# Designing a nanobody against a bacterial acetyltransferase

Target, a bacterial GNAT family acetyltransferase: MPNTLFAVQIICEGVPIGMGRVIGDGGSFYQVVDIAVLPAHQGRGLGKRIMAAISDFIAREVPESAYVSLIADGEAYRLYEQFGFALTAPASQGMALKKTAG

Starting nanobody: QWQLVESGGGLVQAGGSLRLSCTASGFTVSDYDMGWYRQTAGNEREWVAFIDIGGDTDYADSVKGRFTISRDNAKNTVYLQMNSLKPEDTAVYYCATLLVLSSGIFTLAFYWGQGTPVTVSS

Predicted structure:
Amino acid sequence: MPNTLFAVQIICEGVPIGMGRVIGDGGSFYQVVDIAVLPAHQGRGLGKRIMAAISDFIAREVPESAYVSLIADGEAYRLYEQFGFALTAPASQGMALKKTAG
Amino acid sequence: QWQLVESGGGLVQAGGSLRLSCTASGFTVSDYDMGWYRQTAGNEREWVAFIDIGGDTDYADSVKGRFTISRDNAKNTVYLQMNSLKPEDTAVYYCATLLVLSSGIFTLAFYWGQGTPVTVSS
Repeated sequence: MPNTLFAVQIICEGVPIGMGRVIGDGGSFYQVVDIAVLPAHQGRGLGKRIMAAISDFIAREVPESAYVSLIADGEAYRLYEQFGFALTAPASQGMALKKTAG
Repeated sequence: QWQLVESGGGLVQAGGSLRLSCTASGFTVSDYDMGWYRQTAGNEREWVAFIDIGGDTDYADSVKGRFTISRDNAKNTVYLQMNSLKPEDTAVYYCATLLVLSSGIFTLAFYWGQGTPVTVSS
């Protein structure tokens, strides 16, 4: 994938069942995206394992002054807090645009 | 050479107990998330329990309160204590961890032991 700095996947018997990615400019700004585990495989600590790989990449490759962000759906923030991420509200608000055809 | 060897399976009456062991060689069990899975004929492997690097545990709903996973780092061994066994617990039990496969995309794959059969008779 172009513009991906790091990607991780989990394979079970030849089938991808989990993933995660880090994108960014290679300098000051990075985002963790596509953290996913297939529903049938959730509840087994696989999200933690994905985040451990991403955290190791951040520690090794991302400059100490860089900003690394993510958008957490629902209860997923509990996972990300274990790896040093914190909610930015109320000082900052997450905003999104869904681009559509046309 | 990595190896996981399960033992402790056998035939037991309903309501009985067994303790399964999973002894690792080639790596240290406390450096990895370790899990127990089970499989009946014609079905996919079903997750049973795990213990993470920090020692936190979790269990499938079907075994909560009856099974306990634990780790003995001095023996490089993970255990599954199975109490109040039911005929539905009959399966081949596998120990597993995630192992790094390749230098391309960072890939984690399940690494399985050979399995230990458990039969619970009514």

The site spans a target strand running from Phe6 to Cys12 and a helix-and-loop region that includes Arg44, Arg49 and Ala53. The nanobody's CDR3 loop lies along the strand, where its Phe106, Leu108 and Phe110 form backbone hydrogen bonds. Its framework Trp47 and CDR2 Phe50 rest against target Arg44.

All structures and effects here are predicted, and none comes from measurement. Numbering is sequential along each chain, with no antibody scheme, and residues belong to the binder unless marked as the target's.

## Variant 1

Phe50 rests against target Arg44, Leu108 against target Ile10 and Arg49, and Phe110 against target Cys12. Does mutating Phe50 to Gln, Leu108 to Tyr and Phe110 to Ile enhance predicted affinity over the starting design?

Result: No, it is diminished. The variant has no reliable bound position, so contacts cannot show which mutation is responsible.

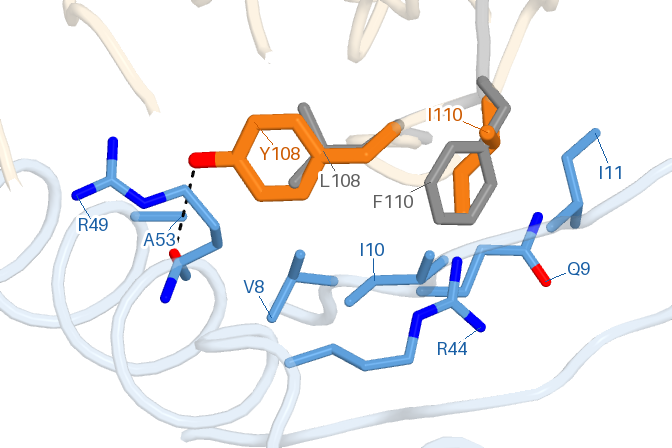
Leu108 to Tyr and Phe110 to Ile near target Ile10, Ile11 and Arg49, with old side chains gray, new ones orange and target residues blue. In every panel, a dashed line is a polar contact in that particular model; the text follows the consensus of the predictions, so the two can differ.

## Variant 2

Asp33 in CDR1 grazes target Arg49, Ile105 touches target Ala7, and Leu108 covers target Ile10. Would Asp33 to Ser, Ile105 to Tyr and Leu108 to Val strengthen the modelled grip?

Result: No, they weaken it greatly, and the binder's placement becomes uncertain. Shorter valine may fill leucine's space poorly, though the other mutations could also matter.

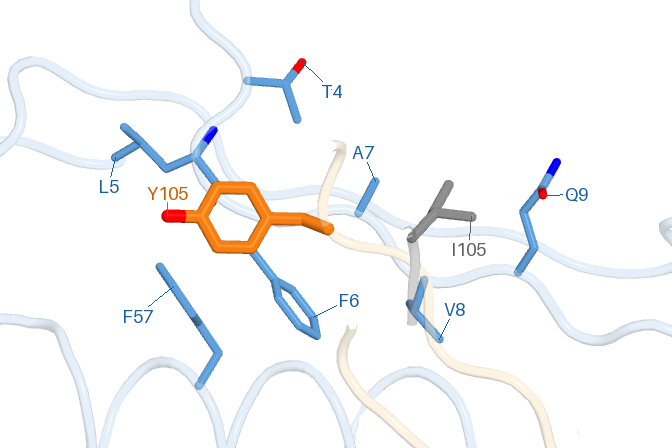
Ile105 to Tyr beside target Phe6, Ala7 and Val8.

## Variant 3

In CDR3, Leu98 touches target Arg49, Phe106 nestles among target Phe6, Val8 and Ala53, and Thr107 hydrogen-bonds to target Gln9. With Leu98 to Ile, Phe106 to Ile and Thr107 to Ile, is the nanobody predicted to bind more tightly?

Result: No, less tightly, and without a dependable binding mode. Losing both an aromatic ring and a hydrogen-bonding hydroxyl may loosen its hold on the strand.

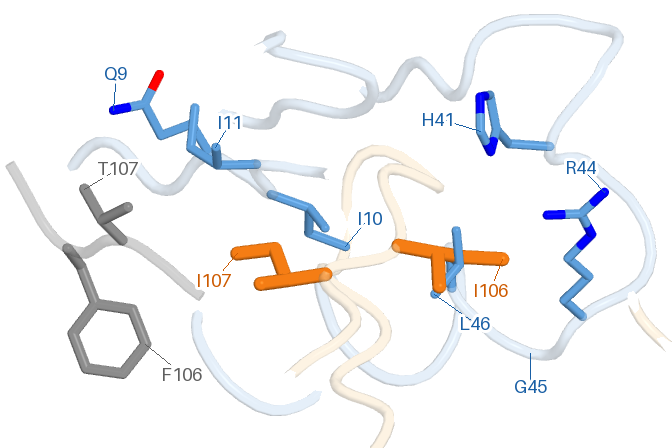
Phe106 to Ile and Thr107 to Ile, overlaid on the earlier pose, with target Gln9, Ile11 and Arg44.

## Variant 4

In CDR2, Gly54 has no lasting target contact, and Asp58 only brushes target Gly43. Would Gly54 to Asp and Asp58 to Asn help or hurt the predicted interaction?

Result: They help, and both are carried forward. Asp54 forms a salt bridge with target Lys48, while Asn58 hydrogen-bonds to the backbone of target Gly43. An acid complements the lysine, and an amide can donate a hydrogen bond where aspartate cannot. Either or both could explain the gain.

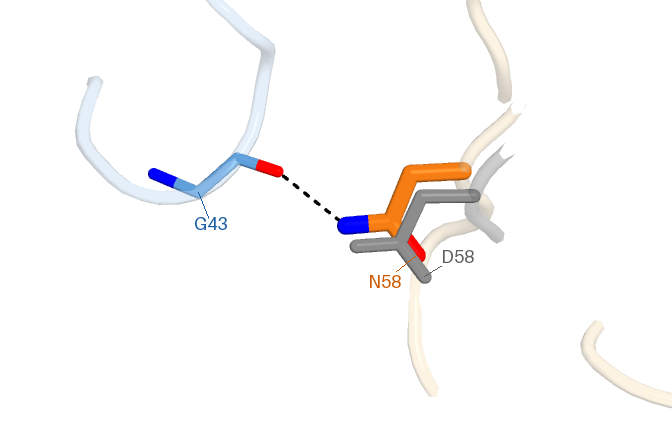
Asp58 to Asn beside target Gly43.

## Variant 5

Phe106 sits among target Phe6, Val8 and Ala53, Ala109 grazes target Ile11, and Phe110 covers target Cys12 and Ile17. Do Phe106 to Tyr, Ala109 to Arg and Phe110 to Leu enhance computed affinity over the best design so far?

Result: No, it is sharply diminished, and no convincing complex emerges. Charged arginine may be a poor neighbor for target Ile11, but its effect is not isolated.

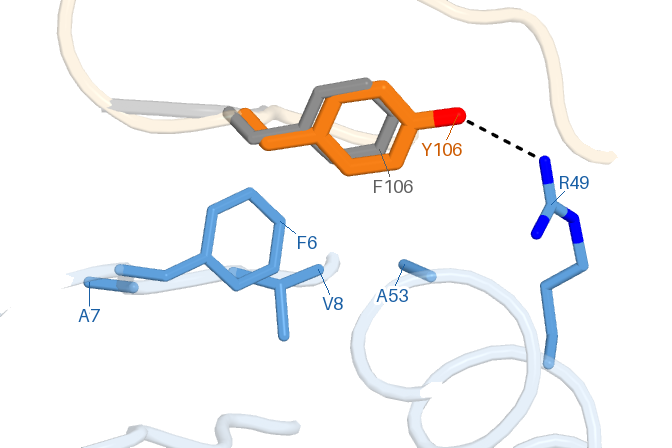
Phe106 to Tyr near target Phe6, Val8 and Ala53.

## Variant 6

Asp33 lies at the edge of target Arg49, and Phe110 meets target Cys12 and Ile17. Would Asp33 to Arg and Phe110 to Trp strengthen the predicted grip?

Result: No, they weaken it severely, leaving the bound position unclear. Arg33 may repel target Arg49, and tryptophan may be too bulky beside the strand.

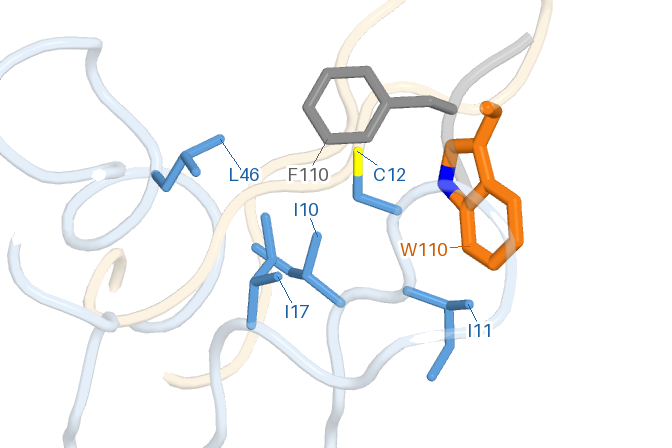
Phe110 to Trp, overlaid on the earlier pose, with target Ile11, Cys12 and Ile17.

## Variant 7

Ile105, Phe106 and Thr107 together contact target Phe6 through Gln9, plus target Ile11 and Ala53. With Ile105 to Gly, Phe106 to Leu and Thr107 to Gly, is tighter binding expected?

Result: No, much looser binding, with no trustworthy placement. The glycines remove side chains and add flexibility, which probably makes this segment harder to hold as a strand.

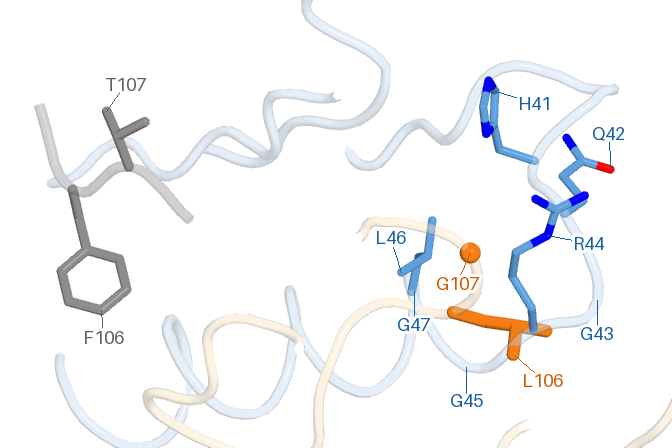
Phe106 to Leu and Thr107 to Gly, overlaid on the earlier pose, with target His41 through Gly47.

## Variant 8

Thr57 in CDR2 has no steady partner, Phe106 meets target Phe6, Val8 and Ala53, and Phe110 meets target Cys12 and Ile17. Would Thr57 to Ile, Phe106 to Tyr and Phe110 to Ile help or hurt the modelled interaction?

Result: They help greatly, and all three are kept. Tyr106 preserves the old contacts, Ile110 retains target Cys12 and its backbone bond to target Ile11, and Ile57 still has no partner. Elsewhere, Asp33 gains a salt bridge to target Arg49 and Trp47 a hydrogen bond to the backbone of target Gln42, while Phe50 leaves target Gly45. The whole binder may seat better, though no single mutation can be credited. Tyr106 and Ile110 each appeared in an earlier losing variant, so their company evidently matters.

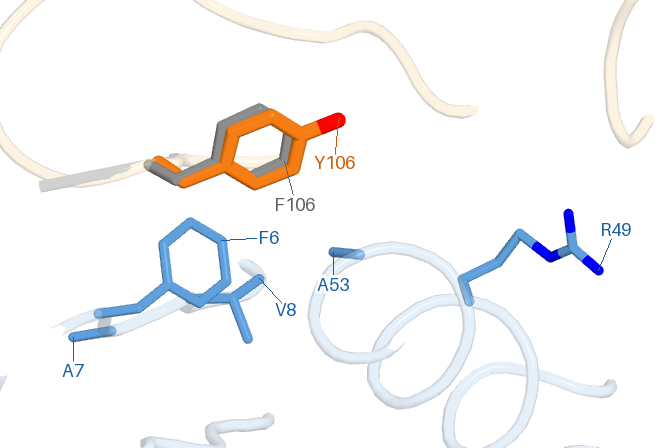
Phe106 to Tyr with target Phe6, Val8, Arg49 and Ala53.

## Variant 9

Ile105 leans on target Ala7 and Gln9, while Thr107 hydrogen-bonds to that glutamine and touches target Ile11. Do Ile105 to His and Thr107 to Gly enhance predicted affinity over the best design so far?

Result: No, it is greatly diminished, and the complex is poorly defined. As in variant 7, glycine removes threonine's hydroxyl and its strand-favoring branch, a plausible cost, although position 105 changes both times.

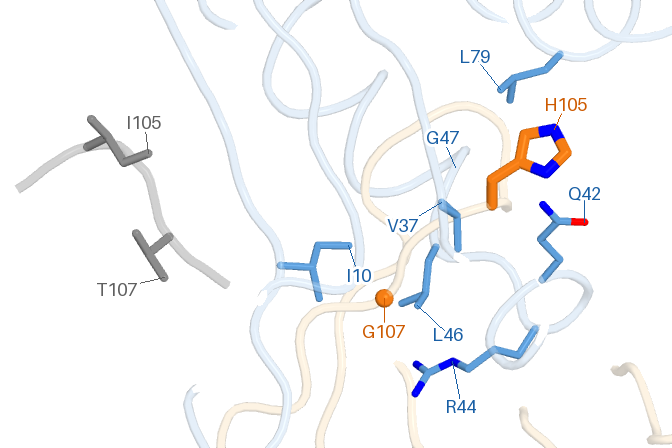
Ile105 to His and Thr107 to Gly, overlaid on the earlier pose, with target Ile10, Arg44 and Leu46.

## Variant 10

Ile53 in CDR2 rests on target Arg49, and Tyr106 fits among target Phe6, Val8 and Ala53. Would Ile53 to Leu and Tyr106 to Trp strengthen the computed grip?

Result: No, they weaken it markedly. Leu53 scarcely reaches target Arg49. Trp106 loses target Val8 and Ala53 and the backbone bond to target Ala7, and Ile105 slips off target Gln9. The larger ring probably fits poorly between strand and helix.

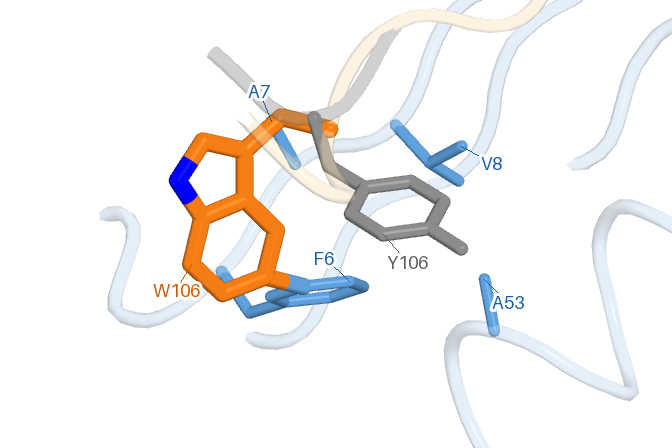
Tyr106 to Trp near target Phe6, Ala7, Val8 and Ala53.

## Variant 11

Ile53 touches target Arg49, Ser102 in CDR3 has no regular contact, and Ala109 touches target Ile11. With Ile53 to Glu, Ser102 to Tyr and Ala109 to Tyr, is the nanobody predicted to bind more tightly?

Result: No, about as tightly, so the mutations are dropped. Salt bridges form from Glu53 to target Arg49 and from Asp33 to target Arg44. Tyr109 stays on target Ile11, and Tyr102 finds no partner. The cost of stripping water from the charges may offset their attraction.

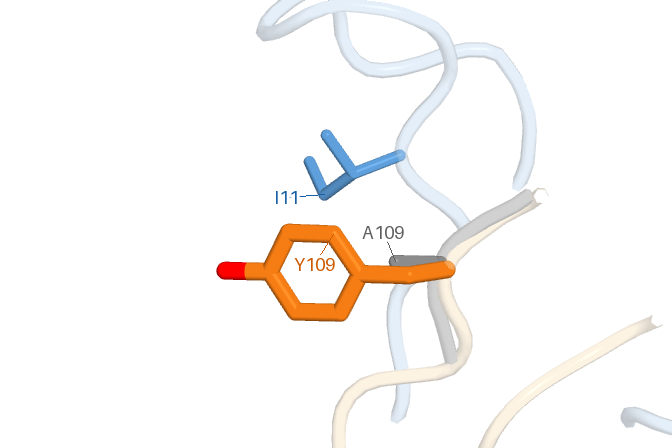
Ala109 to Tyr beside target Ile11.

## Variant 12

Asn58 lies against target Gly43, Leu108 against target Ile10, and Ala109 against target Ile11. Would Asn58 to His, Leu108 to Val and Ala109 to Trp help or hurt the predicted interaction?

Result: They hurt badly. Those contacts all persist, and His58 even hydrogen-bonds to the backbone of target Gly43 and reaches target Arg44, so contacts do not explain the loss. Val108 is a suspect because it also appears in variant 2.

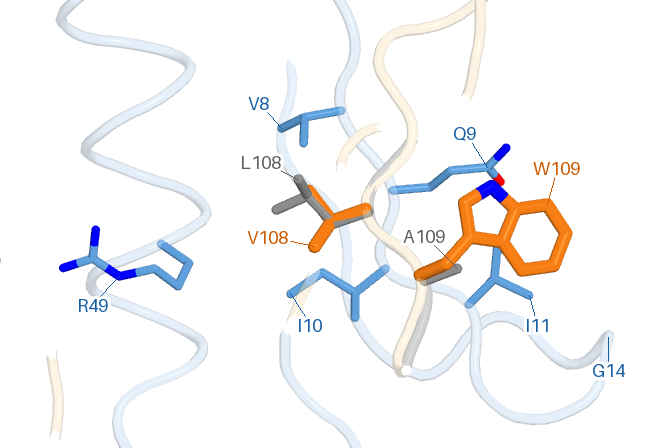
Leu108 to Val and Ala109 to Trp with target Gln9, Ile10 and Ile11.

## Variant 13

Leu101 in CDR3 skims target Ile11, which Ala109 also contacts. Do Leu101 to Tyr and Ala109 to Tyr enhance modelled affinity?

Result: No, it is comparable, and neither is kept. Tyr101 makes no lasting contact, Tyr109 rests on target Ile11, and Leu108 picks up target Val8. Position 109 seems to have room for a ring without clearly benefiting.

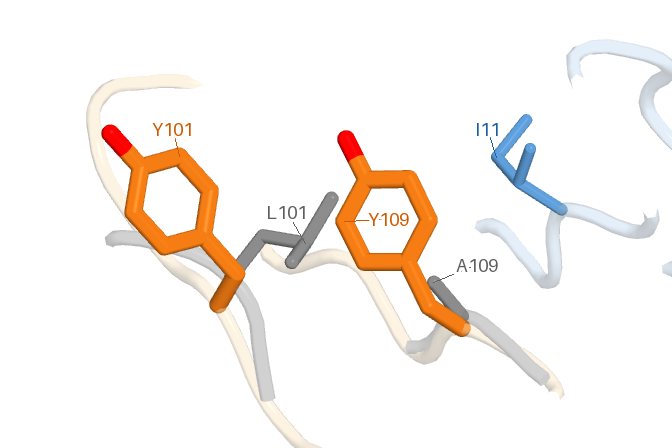
Leu101 to Tyr and Ala109 to Tyr with target Ile11.

## Variant 14

Leu98 touches target Leu46 and Arg49, Tyr106 target Phe6, Val8 and Ala53, and Leu108 target Ile10. Would Leu98 to Trp, Tyr106 to Trp and Leu108 to Thr strengthen the expected grip?

Result: No, they weaken it greatly, and the binder cannot be placed reliably. The tryptophans may crowd the interface, while small, polar threonine offers target Ile10 less hydrophobic surface.

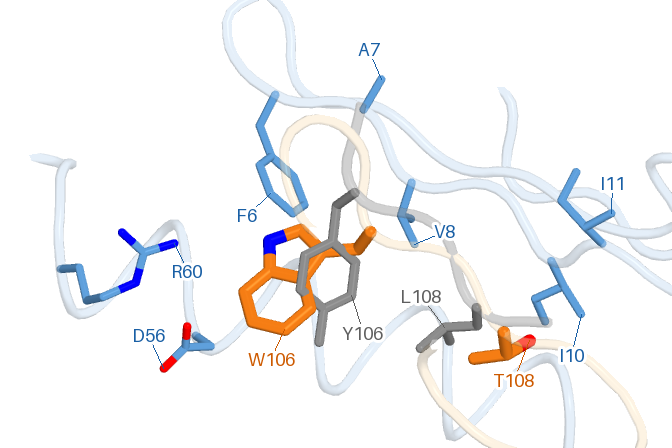
Tyr106 to Trp and Leu108 to Thr near target Phe6, Val8 and Ile10.

## Variant 15

Leu99 and Val100 in CDR3 have no steady target contacts, and Ala109 touches target Ile11. With Leu99 to Arg, Val100 to Leu and Ala109 to Tyr, is the nanobody predicted to bind more tightly than the best design so far?

Result: Yes, more tightly, and all three carry forward. Tyr109 lies on target Ile11, and Trp47 gains packing against target Gln42. Arg99 and Leu100 still lack partners, so contacts explain little. Since variants 11 and 13 also carry Tyr109 without a gain, these two residues may contribute by shaping the loop.

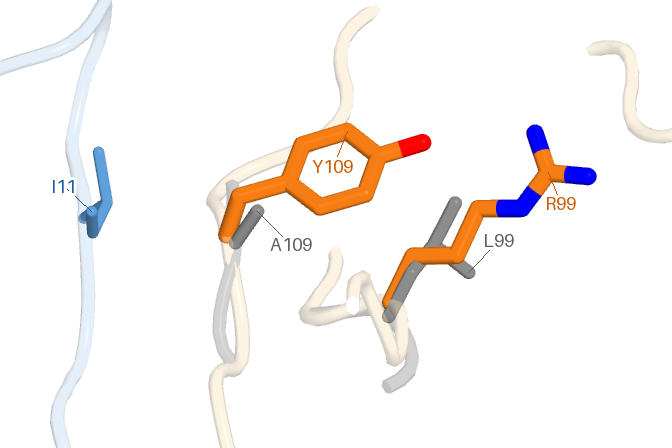
Ala109 to Tyr and Leu99 to Arg with target Ile11.

## Variant 16

Phe50 rests on target Arg44, and Ile110 on target Cys12 and Ile17. Would Phe50 to Lys and Ile110 to Gln help or hurt the computed interaction?

Result: They hurt severely. Lys50 contacts target Arg44 and Gly45, and Gln110 keeps its backbone bond but loses target Ile17. Framework Tyr37 and Trp47 both lose target His41. A positive charge beside arginine and a polar group on a hydrophobic patch are both plausible costs.

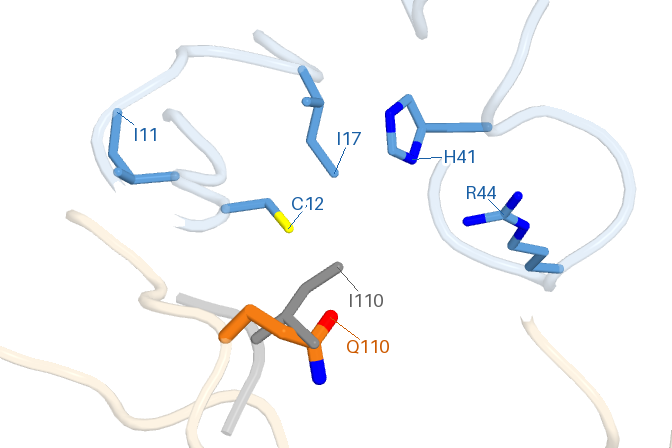
Ile110 to Gln with target Cys12, Ile17 and His41.

## Variant 17

Phe50 contacts target Arg44, Leu98 target Leu46 and Arg49, and Tyr106 target Phe6, Val8 and Ala53. Do Phe50 to Gln, Leu98 to Gln and Tyr106 to Ser enhance predicted affinity?

Result: No, it is steeply diminished, with no well-defined complex. Polar replacements probably remove too much hydrophobic packing at once.

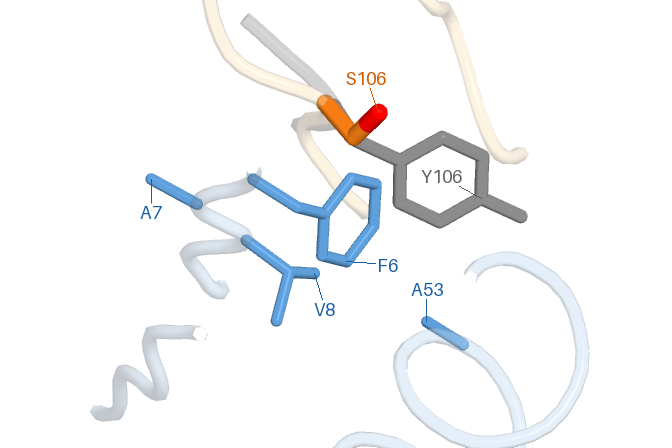
Tyr106 to Ser near target Phe6, Val8 and Ala53.

## Variant 18

Phe50 again starts against target Arg44, and Ile110 against target Cys12 and Ile17. Would Phe50 to Leu and Ile110 to Leu strengthen the modelled grip?

Result: No, they weaken it greatly. Leu50 keeps target Arg44 and Leu110 keeps target Cys12, but the contact with target Ile17 and the framework's hold on target His41 vanish, as in variant 16. Both replacements are hydrophobic, so shape appears to matter at one or both positions.

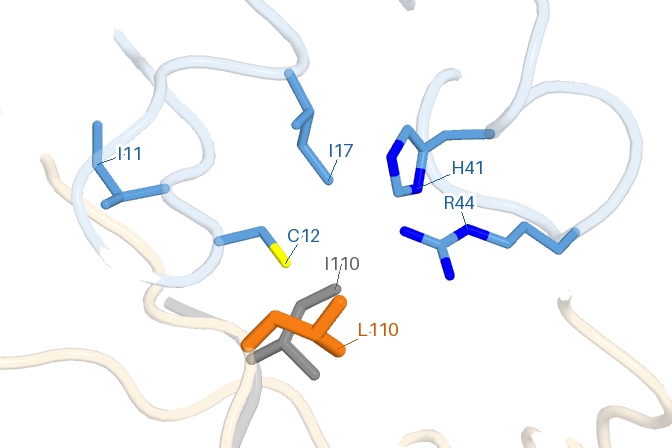
Ile110 to Leu with target Cys12, Ile17 and His41.

## The final design

Variant 15 is the best overall and is predicted to bind far better than the start. It carries Gly54 to Asp, Thr57 to Ile, Asp58 to Asn, Leu99 to Arg, Val100 to Leu, Phe106 to Tyr, Ala109 to Tyr and Phe110 to Ile.

Final nanobody: QWQLVESGGGLVQAGGSLRLSCTASGFTVSDYDMGWYRQTAGNEREWVAFIDIDGDINYADSVKGRFTISRDNAKNTVYLQMNSLKPEDTAVYYCATLRLLSSGIYTLYIYWGQGTPVTVSS

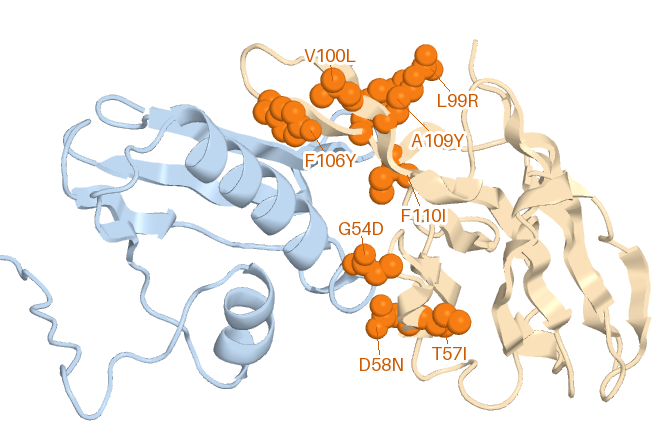
The final complex, with the target pale blue, the binder pale orange and side chains that differ from the start as orange spheres.

## What this target wants from a binder

The predictions favor a CDR3 that pairs its backbone with target Gln9 and Ile11 and lines the strand with well-fitted side chains. These are Tyr or Phe at 106 against target Phe6, Val8 and Ala53, Thr107 bonded to target Gln9, Leu108 on target Ile10, and Ile110 on target Cys12 and Ile17. Position 109 accepts Ala or Tyr.

Beyond the strand, they favor acids facing the basic helix: Asp52, Asp54 and Asp56 around target Lys48, and Asp33 at target Arg49. Leu98 covers target Leu46 and Arg49, while aromatic Tyr37, Trp47 and Phe50, with neutral Asn58, hold target His41 through Arg44.

The predictions disfavor variants with glycine in the paired strand, tryptophan at 98, 106 or 110, a positive charge at 33 or 50, or any tested replacement of Phe50, Leu98 or Leu108. Because every mutation is tried alongside others, these preferences remain inferences about combinations.